User: The target is the heterocyst frequency control protein PatD, from Cyanophyceae.

Target sequence: MTDANNDPTAVELLTQFVELLTGVQHCAQAAQVDGRSLQQQFLQAQQLYQTQLLPTLMATPSAERLLSYQTEINRALRLLGMDVAFLQSAKNSLTLQKRQAQMQKQLQTLLEFCQGLQVAMDE

Starting minibinder sequence: SAEELIAEIKEVMKALPKKDRELVQEYINYLEELVEDGHPDGYVEFASQYFLNIVKDMVRVFRAANN

Here is the predicted structure of the unmutated complex.
């Protein structure tokens, strides 16, 4: 028996990716940031994107039309990785607040690109 | 060294459009803060290498999009 129903669609993968990013956002906004949990959630999102979402998007018939979204999401996601690392290296509360603010800006940008991708995939 | 990797990032970023160079400069400033704060050399070097790879990929993508 073929297992065709176990192959997630690009829409399903994007939904999972957004859920993971929302979890990163929640963790990053916490009054006391758990840096280890933040890193683990970010790595889950990065792994889903790199190993599942991106290859699935590249295999679709509309891949060329979606290329700009993929490019921007990849860039923003990799920069978010830097933001996560910088947050964990902050030595005082002022630096921590600065790093949290930068990470929130990157997360918002990334989520906006994901929303644009969702819309573009529907058409 | 971290300083050598940061210098390489500054060279590679020249191939990017101005908007992207400004963004990359923000992260260079963060890396230079790590050096100034006296973080372990290995950690800063790793972070600098990681970021250099991101910037190189940004250049590759930009060049492919403008063929």
């Amino acid at each position: 028996m073929t297992d065709a129903n176990n192959d997630p669609t690009a829409v399903e993968l994007l939904t999972q990716f957004v859920e993971l990013l929302t979890g990163v956002q929640h963790c990053a906004q916490a009054a006391q940031v758990d840096g280890r949990s933040l890193q683990q959630q970010f790595l889950q999102a990065q792994q889903l994107y790199q190993t599942q979402l991106l290859p699935t998007l590249m295999a679709t018939p509309s891949a060329e039309r979606l290329l700009s979204y993929q490019t921007e999401i990849n860039r923003a996601l990799r920069l978010l990785g830097m933001d996560v690392a910088f947050l964990q290296s902050a030595k005082n509360s002022l630096t921590l607040q600065k790093r949290q603010a930068q990470m929130q800006k990157q997360l918002q940008t990334l989520l906006e690109f994901c929303q644009g991708l969702q819309v573009a995939m529907d058409e | 060294s971290a300083e050598e990797l940061i210098a390489e990032i500054k060279e590679v970023m020249k191939a990017l459009p101005k908007k992207d160079r400004e963004l990359v400069q923000e992260y260079i400033n963060y890396l230079e803060e790590l050096v100034e704060d006296g973080h372990p050399d290995g950690y800063v070097e790793f972070a600098s290498q990681y970021f250099l790879n991101i910037v190189k990929d940004m250049v590759r993508v930009f060049r492919a999009a403008n063929n």

Expert: All structures and binding outcomes here are a model's predictions, not experimental measurements.

User: What does F51Q do in the binder's third helix?

Expert: It ranks lower than the starting design, which remains the reference. An aromatic ring gives way to a polar amide, but the model cannot place either binder reliably on the target, so there are no contacts to explain the drop.

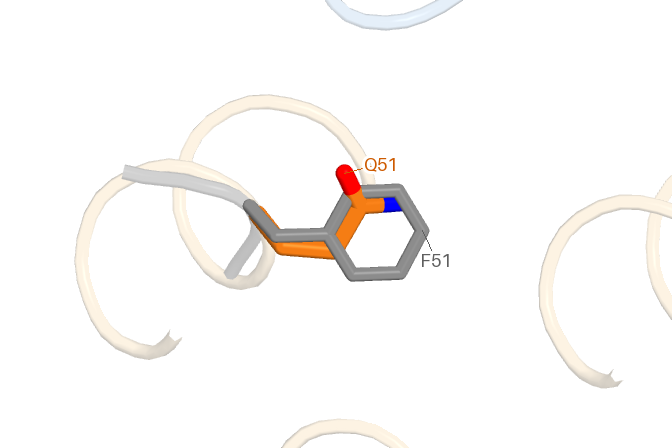
F51Q, with the old binder overlaid on the new pose, the old side chain gray and the new one orange; target residues, otherwise blue, are too distant to appear. These views use one predicted model apiece and draw its polar contacts as dashes; the text goes by what most predictions agree on, which may be fewer bonds.

User: What about D37E, in helix 2?

Expert: This variant comes out ahead in the prediction and becomes the reference. The binder now has a credible position on the target, with E37 just brushing the target's S89 and K91. Glutamate keeps the negative charge and reaches one carbon further, which may help, although such faint contacts do not fully explain the gain.

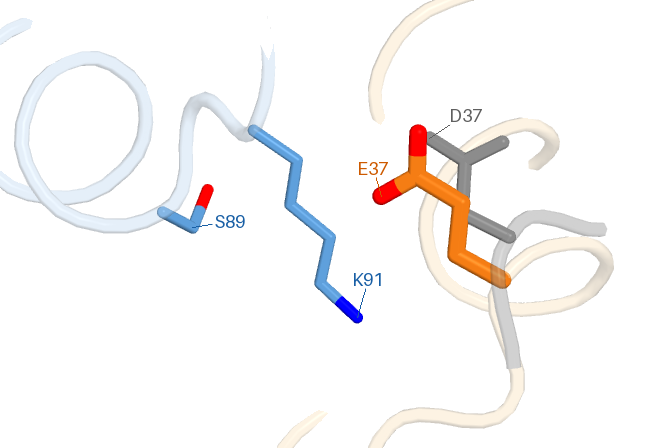
D37E on the binder, beside target residues S89 and K91.

User: How does E26D compare, in the same helix?

Expert: It ranks about level, so the reference keeps E26. That glutamate only grazes the target's Q102 and K105, whereas the shorter aspartate forms a salt bridge with K105. Charge pairs exposed to water often yield little net benefit, which could be the case here.

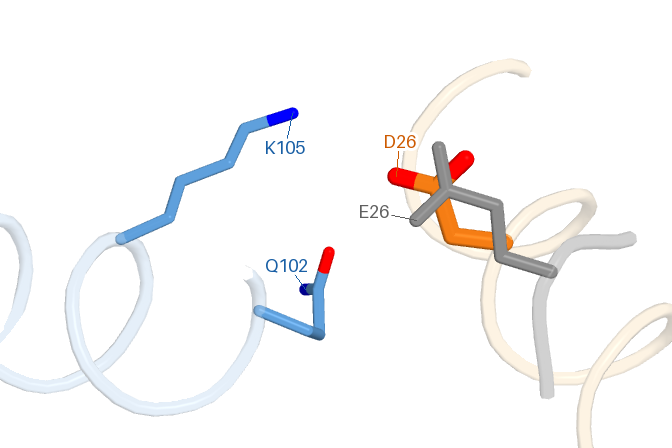
E26D, shown with Q102 and K105 of the target.

User: What happens with F51Y?

Expert: Predicted affinity decreases sharply, and F51 stays. In the reference, its ring rests against the target's hydrophobic L79 and M82; with tyrosine, the binder's placement becomes uncertain. The only addition is a hydroxyl, so the site probably lacks either room for it or a partner to repay the cost of burying it.

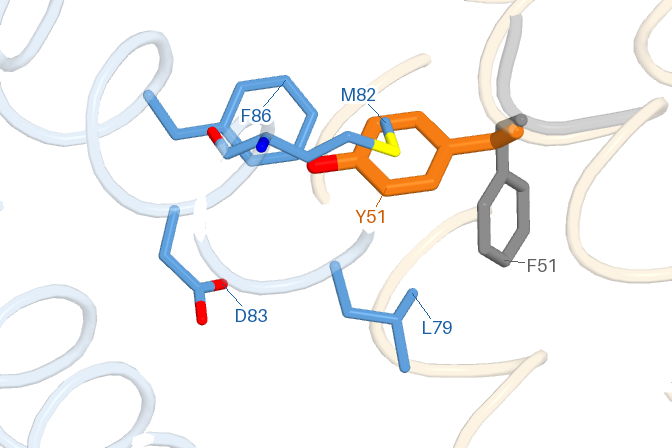
The F51Y variant overlaid on the reference pose, with target residues L79, M82, D83 and F86.

User: And Y50R, next door?

Expert: It scores above the reference and takes its place. Y50 lies against the target's R78 and M82, while R50 keeps only the M82 contact. Arginine can offer methionine the hydrocarbon part of its side chain while leaving its charged tip in water. That is plausible chemistry, but the contacts alone do not show why it beats tyrosine.

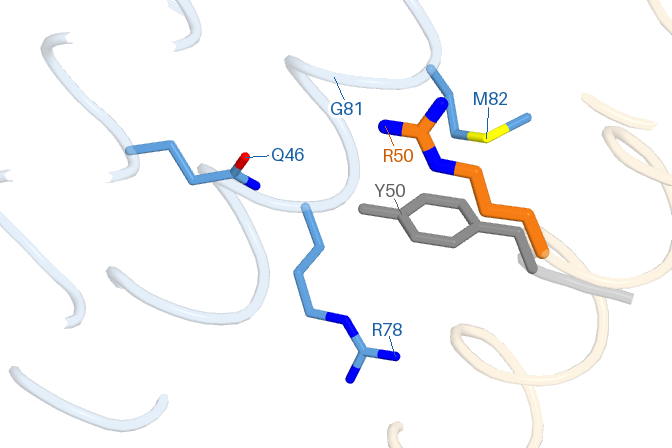
Y50R amid the target's Q46, R78, G81 and M82.

User: Where does Y27L, in helix 2, rank?

Expert: Far lower, so it is not kept. The binder's Y27 nestles among the target's L79, M82, D83 and F86, and hydrogen bonds to D83. With leucine, the model finds no dependable binding arrangement. Leucine is hydrophobic too, but presumably cannot replace the ring's broad surface or the hydroxyl at its end.

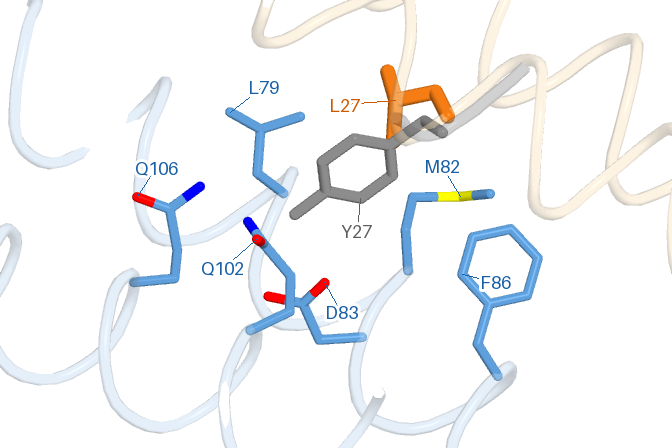
Y27L superimposed on the reference pose, with target residues including L79, M82, D83 and F86.

User: What is the effect of N53E, in helix 3?

Expert: The variant is much less likely to bind, by the model, and N53 is retained. Both asparagine and glutamate make only marginal contact with the target's R78, so the contacts leave this large loss unexplained. Putting an acid near an arginine does not guarantee a salt bridge.

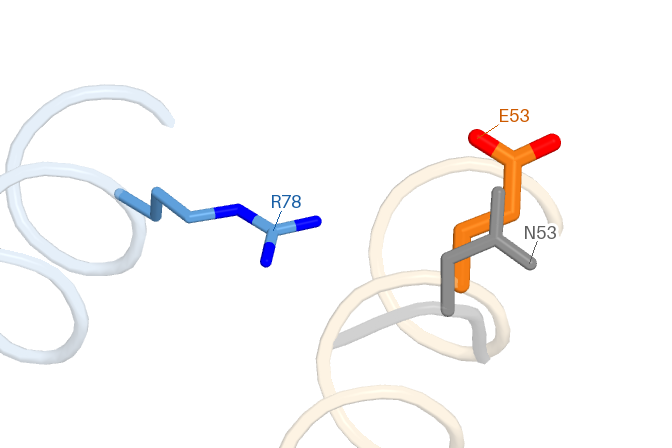
N53E next to the target's R78.

User: How about I54W?

Expert: It falls far behind in the prediction and is set aside. The binder's I54 fits against R78, L79 and M82 on a target helix, whereas the tryptophan variant cannot be positioned with confidence. A likely reason is that the bulky double ring keeps the helices from sitting close together.

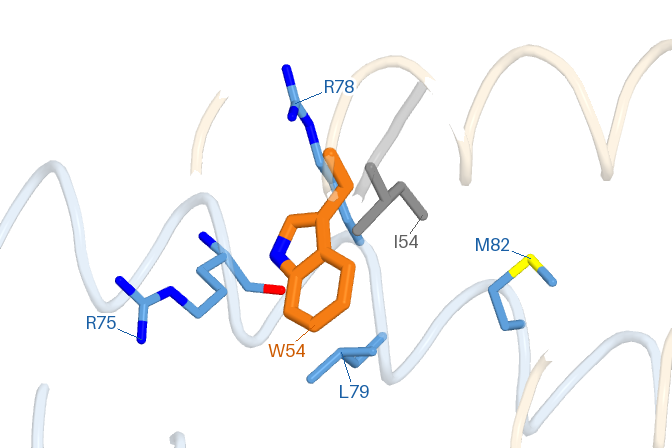
I54W with target residues R75, R78, L79 and M82.

User: What does R50E give?

Expert: A decrease in predicted affinity, so R50 stays. Glutamate trades the contact with the target's M82 for a salt bridge to its R78. Further along helix 3, the binder's V61 also loses contact with the target's T71. The new charge pair apparently does not make up for the lost packing.

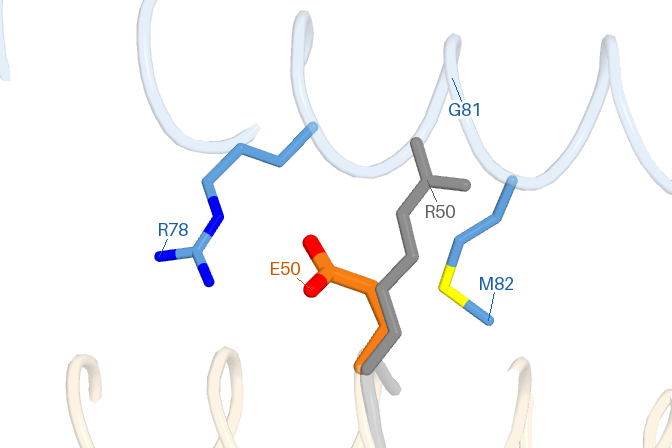
R50E alongside R78, G81 and M82 of the target.

User: How does Y27S fare?

Expert: It scores far below the reference, which is unchanged. Where tyrosine spans the target's L79, M82, D83 and F86, serine leaves the model unsure how the proteins meet. Serine also has a hydroxyl, but is probably too short to bring it to D83 or to cover the surrounding hydrophobic surface.

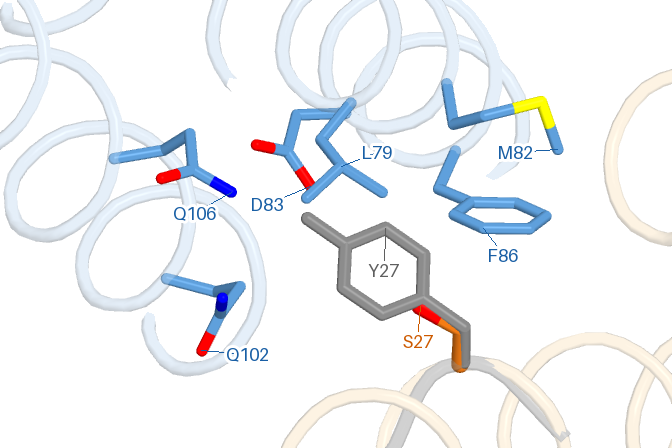
Y27S laid over the reference pose, near the target's L79, M82, D83 and F86.

User: And D20W, in helix 2?

Expert: This one ranks much lower, and D20 remains. The aspartate forms a salt bridge with the target's R75, while tryptophan merely skims that arginine and the target's E72. The mutation seems to give up a useful charge pair without gaining a snug surface for the large ring.

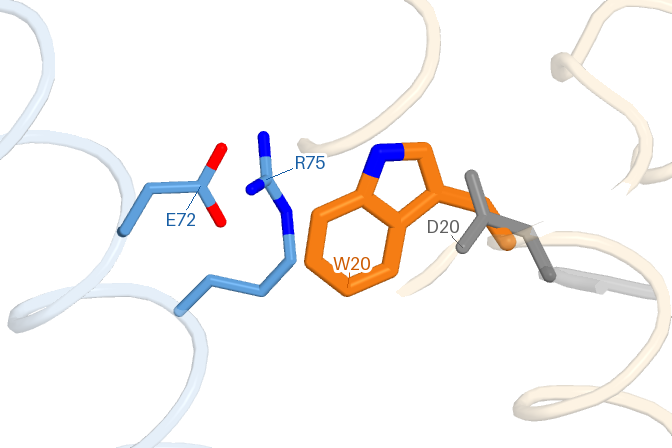
D20W with the target's E72 and R75.

User: What comes of L34M, further along that helix?

Expert: Predicted affinity is essentially unchanged, and the reference keeps L34. Leucine and methionine both lean on the target's F86, which suggests that this position can accommodate either shape of medium-sized hydrophobic side chain.

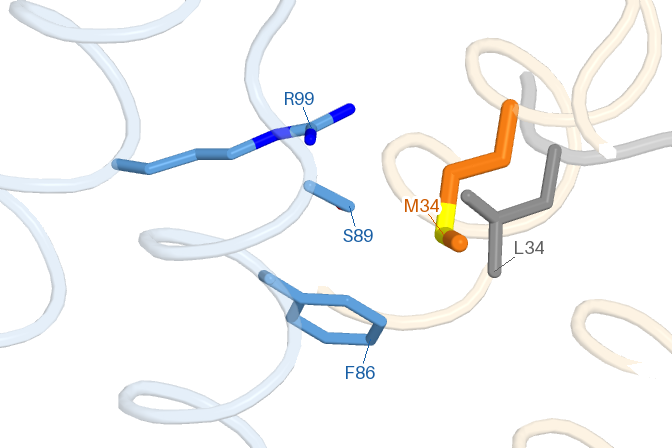
L34M near target residues F86, S89 and R99.

User: What does the model make of E26I?

Expert: It comes out far ahead and becomes the new reference. In place of glutamate's glancing contacts with the target's Q102 and K105, isoleucine settles against Q102. Even a polar residue like glutamine has carbon atoms to pack against, and that may be worth more here than charge, given that the salt bridge in E26D brings no gain.

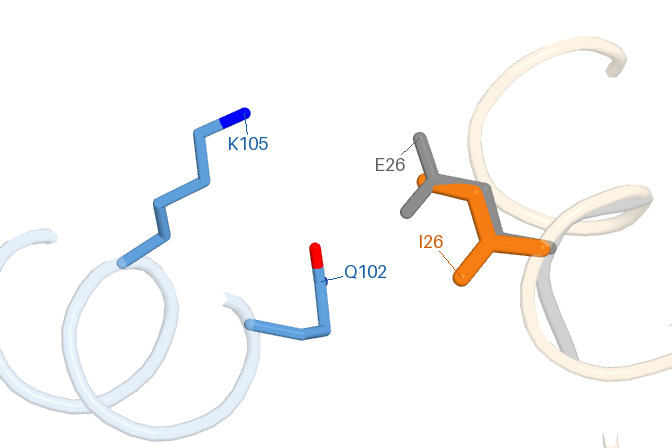
E26I beside the target's Q102 and K105.

User: How does M58Q do, in helix 3?

Expert: It scores below the reference, so M58 is kept. Methionine lies along the target's R75, and glutamine preserves that contact while adding a hydrogen bond to it. Methionine may better suit the hydrocarbon stretch of the arginine, with the new bond failing to offset the cost of pulling an amide out of water.

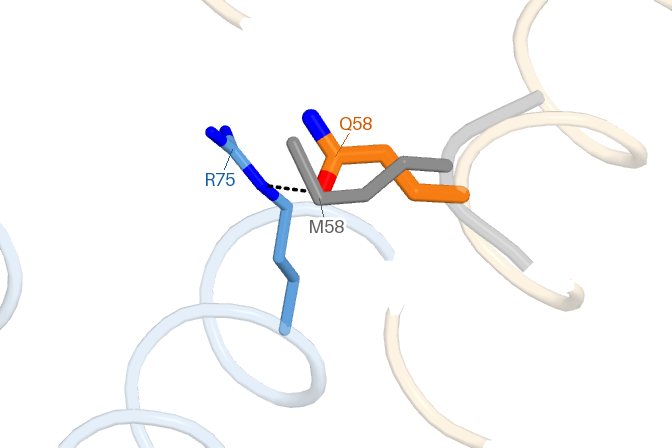
M58Q together with target residue R75.

User: What about I54L?

Expert: By the model, it is less likely to bind, and I54 stays. Leucine still meets the target's R78 and L79 but loses isoleucine's contact with M82. The two side chains are the same size and branch differently, so this result and I54W together suggest a site that is selective about shape as well as bulk.

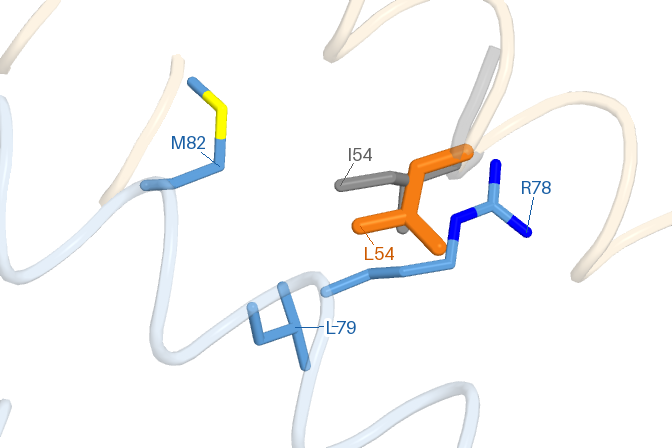
I54L with R78, L79 and M82 of the target.

User: Where does L31M, in helix 2, land?

Expert: Far behind in the prediction, leaving L31 in place. Both residues contact the target's F86, so the contacts do not account for the drop. Leucine's more compact, less flexible shape may matter here, even though the same substitution is tolerated at binder position 34.

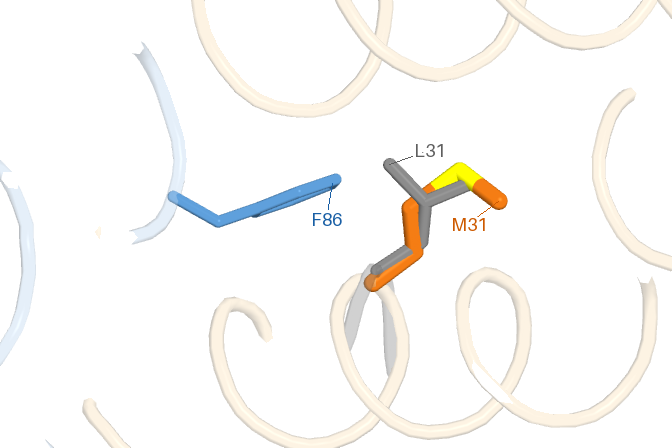
L31M and the target's F86.

User: What happens with Y27K?

Expert: Predicted affinity decreases steeply, and the reference retains Y27. Tyrosine's packing and its hydrogen bond to the target's D83 give way to an uncertain placement of the whole binder. Lysine could in principle pair with D83, but it lacks a flat surface for the target's L79, M82 and F86. Like leucine and serine, it appears to supply only part of what tyrosine does.

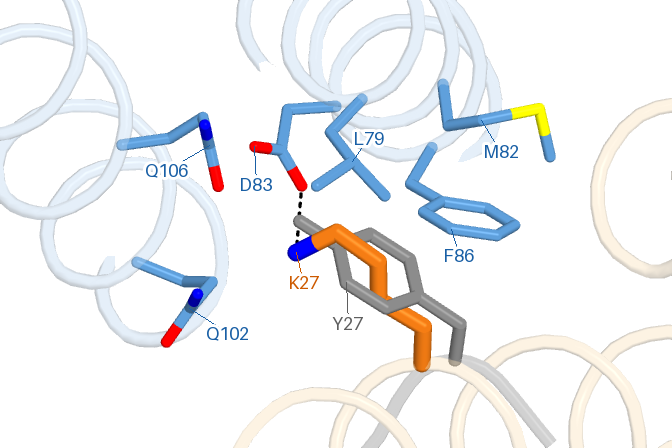
Y27K overlaid on the reference pose, among target residues including L79, M82, D83 and F86.

User: How does R50I compare?

Expert: It ranks lower, so R50 carries on. Isoleucine and arginine both touch the target's M82, and the contacts offer no clear cause. Since tyrosine and glutamate also trail arginine, the position may favor a long, flexible side chain with a positive tip.

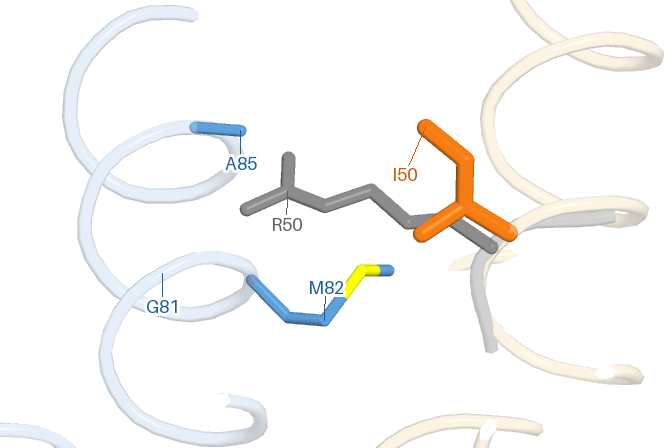
R50I near the target's G81, M82 and A85.

User: And A47L, in helix 3?

Expert: Predicted affinity increases, and this variant becomes the reference. Alanine scarcely reaches the target's M82, while leucine sits against both M82 and A85. The binder's E37 loses its contact with the target's K91, but fuller coverage of the hydrophobic patch seems to outweigh that.

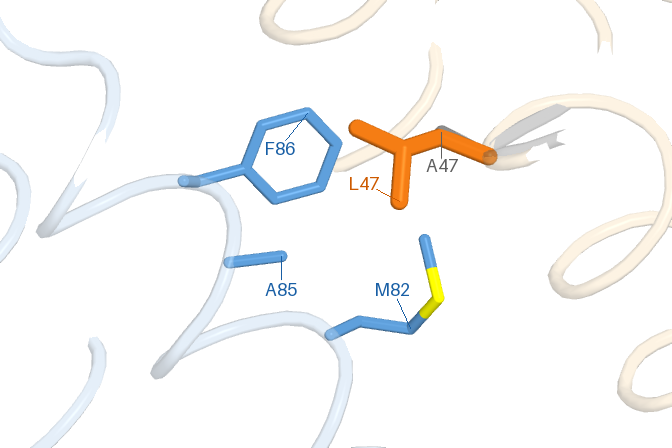
A47L with target residues M82, A85 and F86.

User: Which design ranks highest overall?

Expert: The one carrying E26I+D37E+A47L+Y50R. It ranks far above the starting design, and the model is confident in its interface.

Its sequence is: SAEELIAEIKEVMKALPKKDRELVQIYINYLEELVEEGHPDGYVEFLSQRFLNIVKDMVRVFRAANN

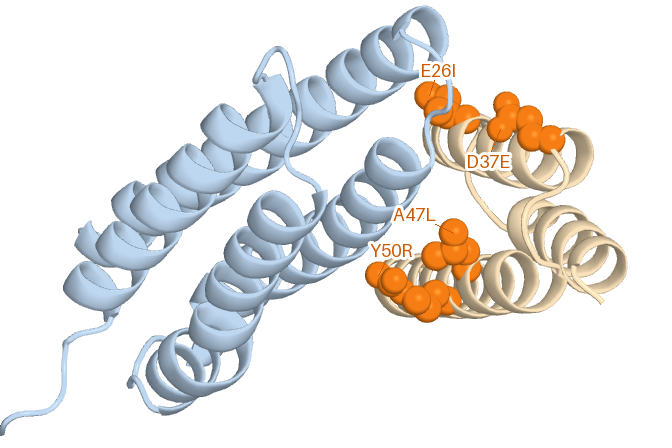
The whole final complex, with the target pale blue, the binder pale orange and the side chains of E26I+D37E+A47L+Y50R as orange spheres.

User: What does this target want from a binder?

Expert: The predictions favor closely fitted hydrophobic side chains from binder helices 2 and 3 over the target's L79, M82, A85 and F86. The binder's Y27 is central, combining ring packing with hydrogen bonds to the target's D83 and, in the final design, Q102. Around it, the model prefers phenylalanine at binder position 51, isoleucine at 54 and leucine at 31 and 47, while 34 accepts leucine or methionine.

Toward the edges, it favors the binder's D20 and M58 against the target's R75, one pairing with its charge and the other packing along it. It also prefers isoleucine at binder position 26 against the target's Q102, arginine at 50 against the target's M82, and glutamate over aspartate at 37.

Other modelled contacts are untested by mutation. The binder's E33 forms salt bridges with the target's K98 and R99, as its D57 does with the target's R78. Binder Y30 lies against target F86, R99 and Q102, binder H39 against target S89 and K91, and binder V61 against target T71. The binder's Y43 hydrogen bonds to that same S89.

The predictions argue against replacing the binder's Y27, adding polarity at 51, changing bulk or branching at 54, and using tryptophan at 20, methionine at 31 or glutamate at 53. New salt bridges or hydrogen bonds at 26, 50 and 58 bring no predicted gain, whereas added packing at 26 and 47 goes with higher predicted affinity.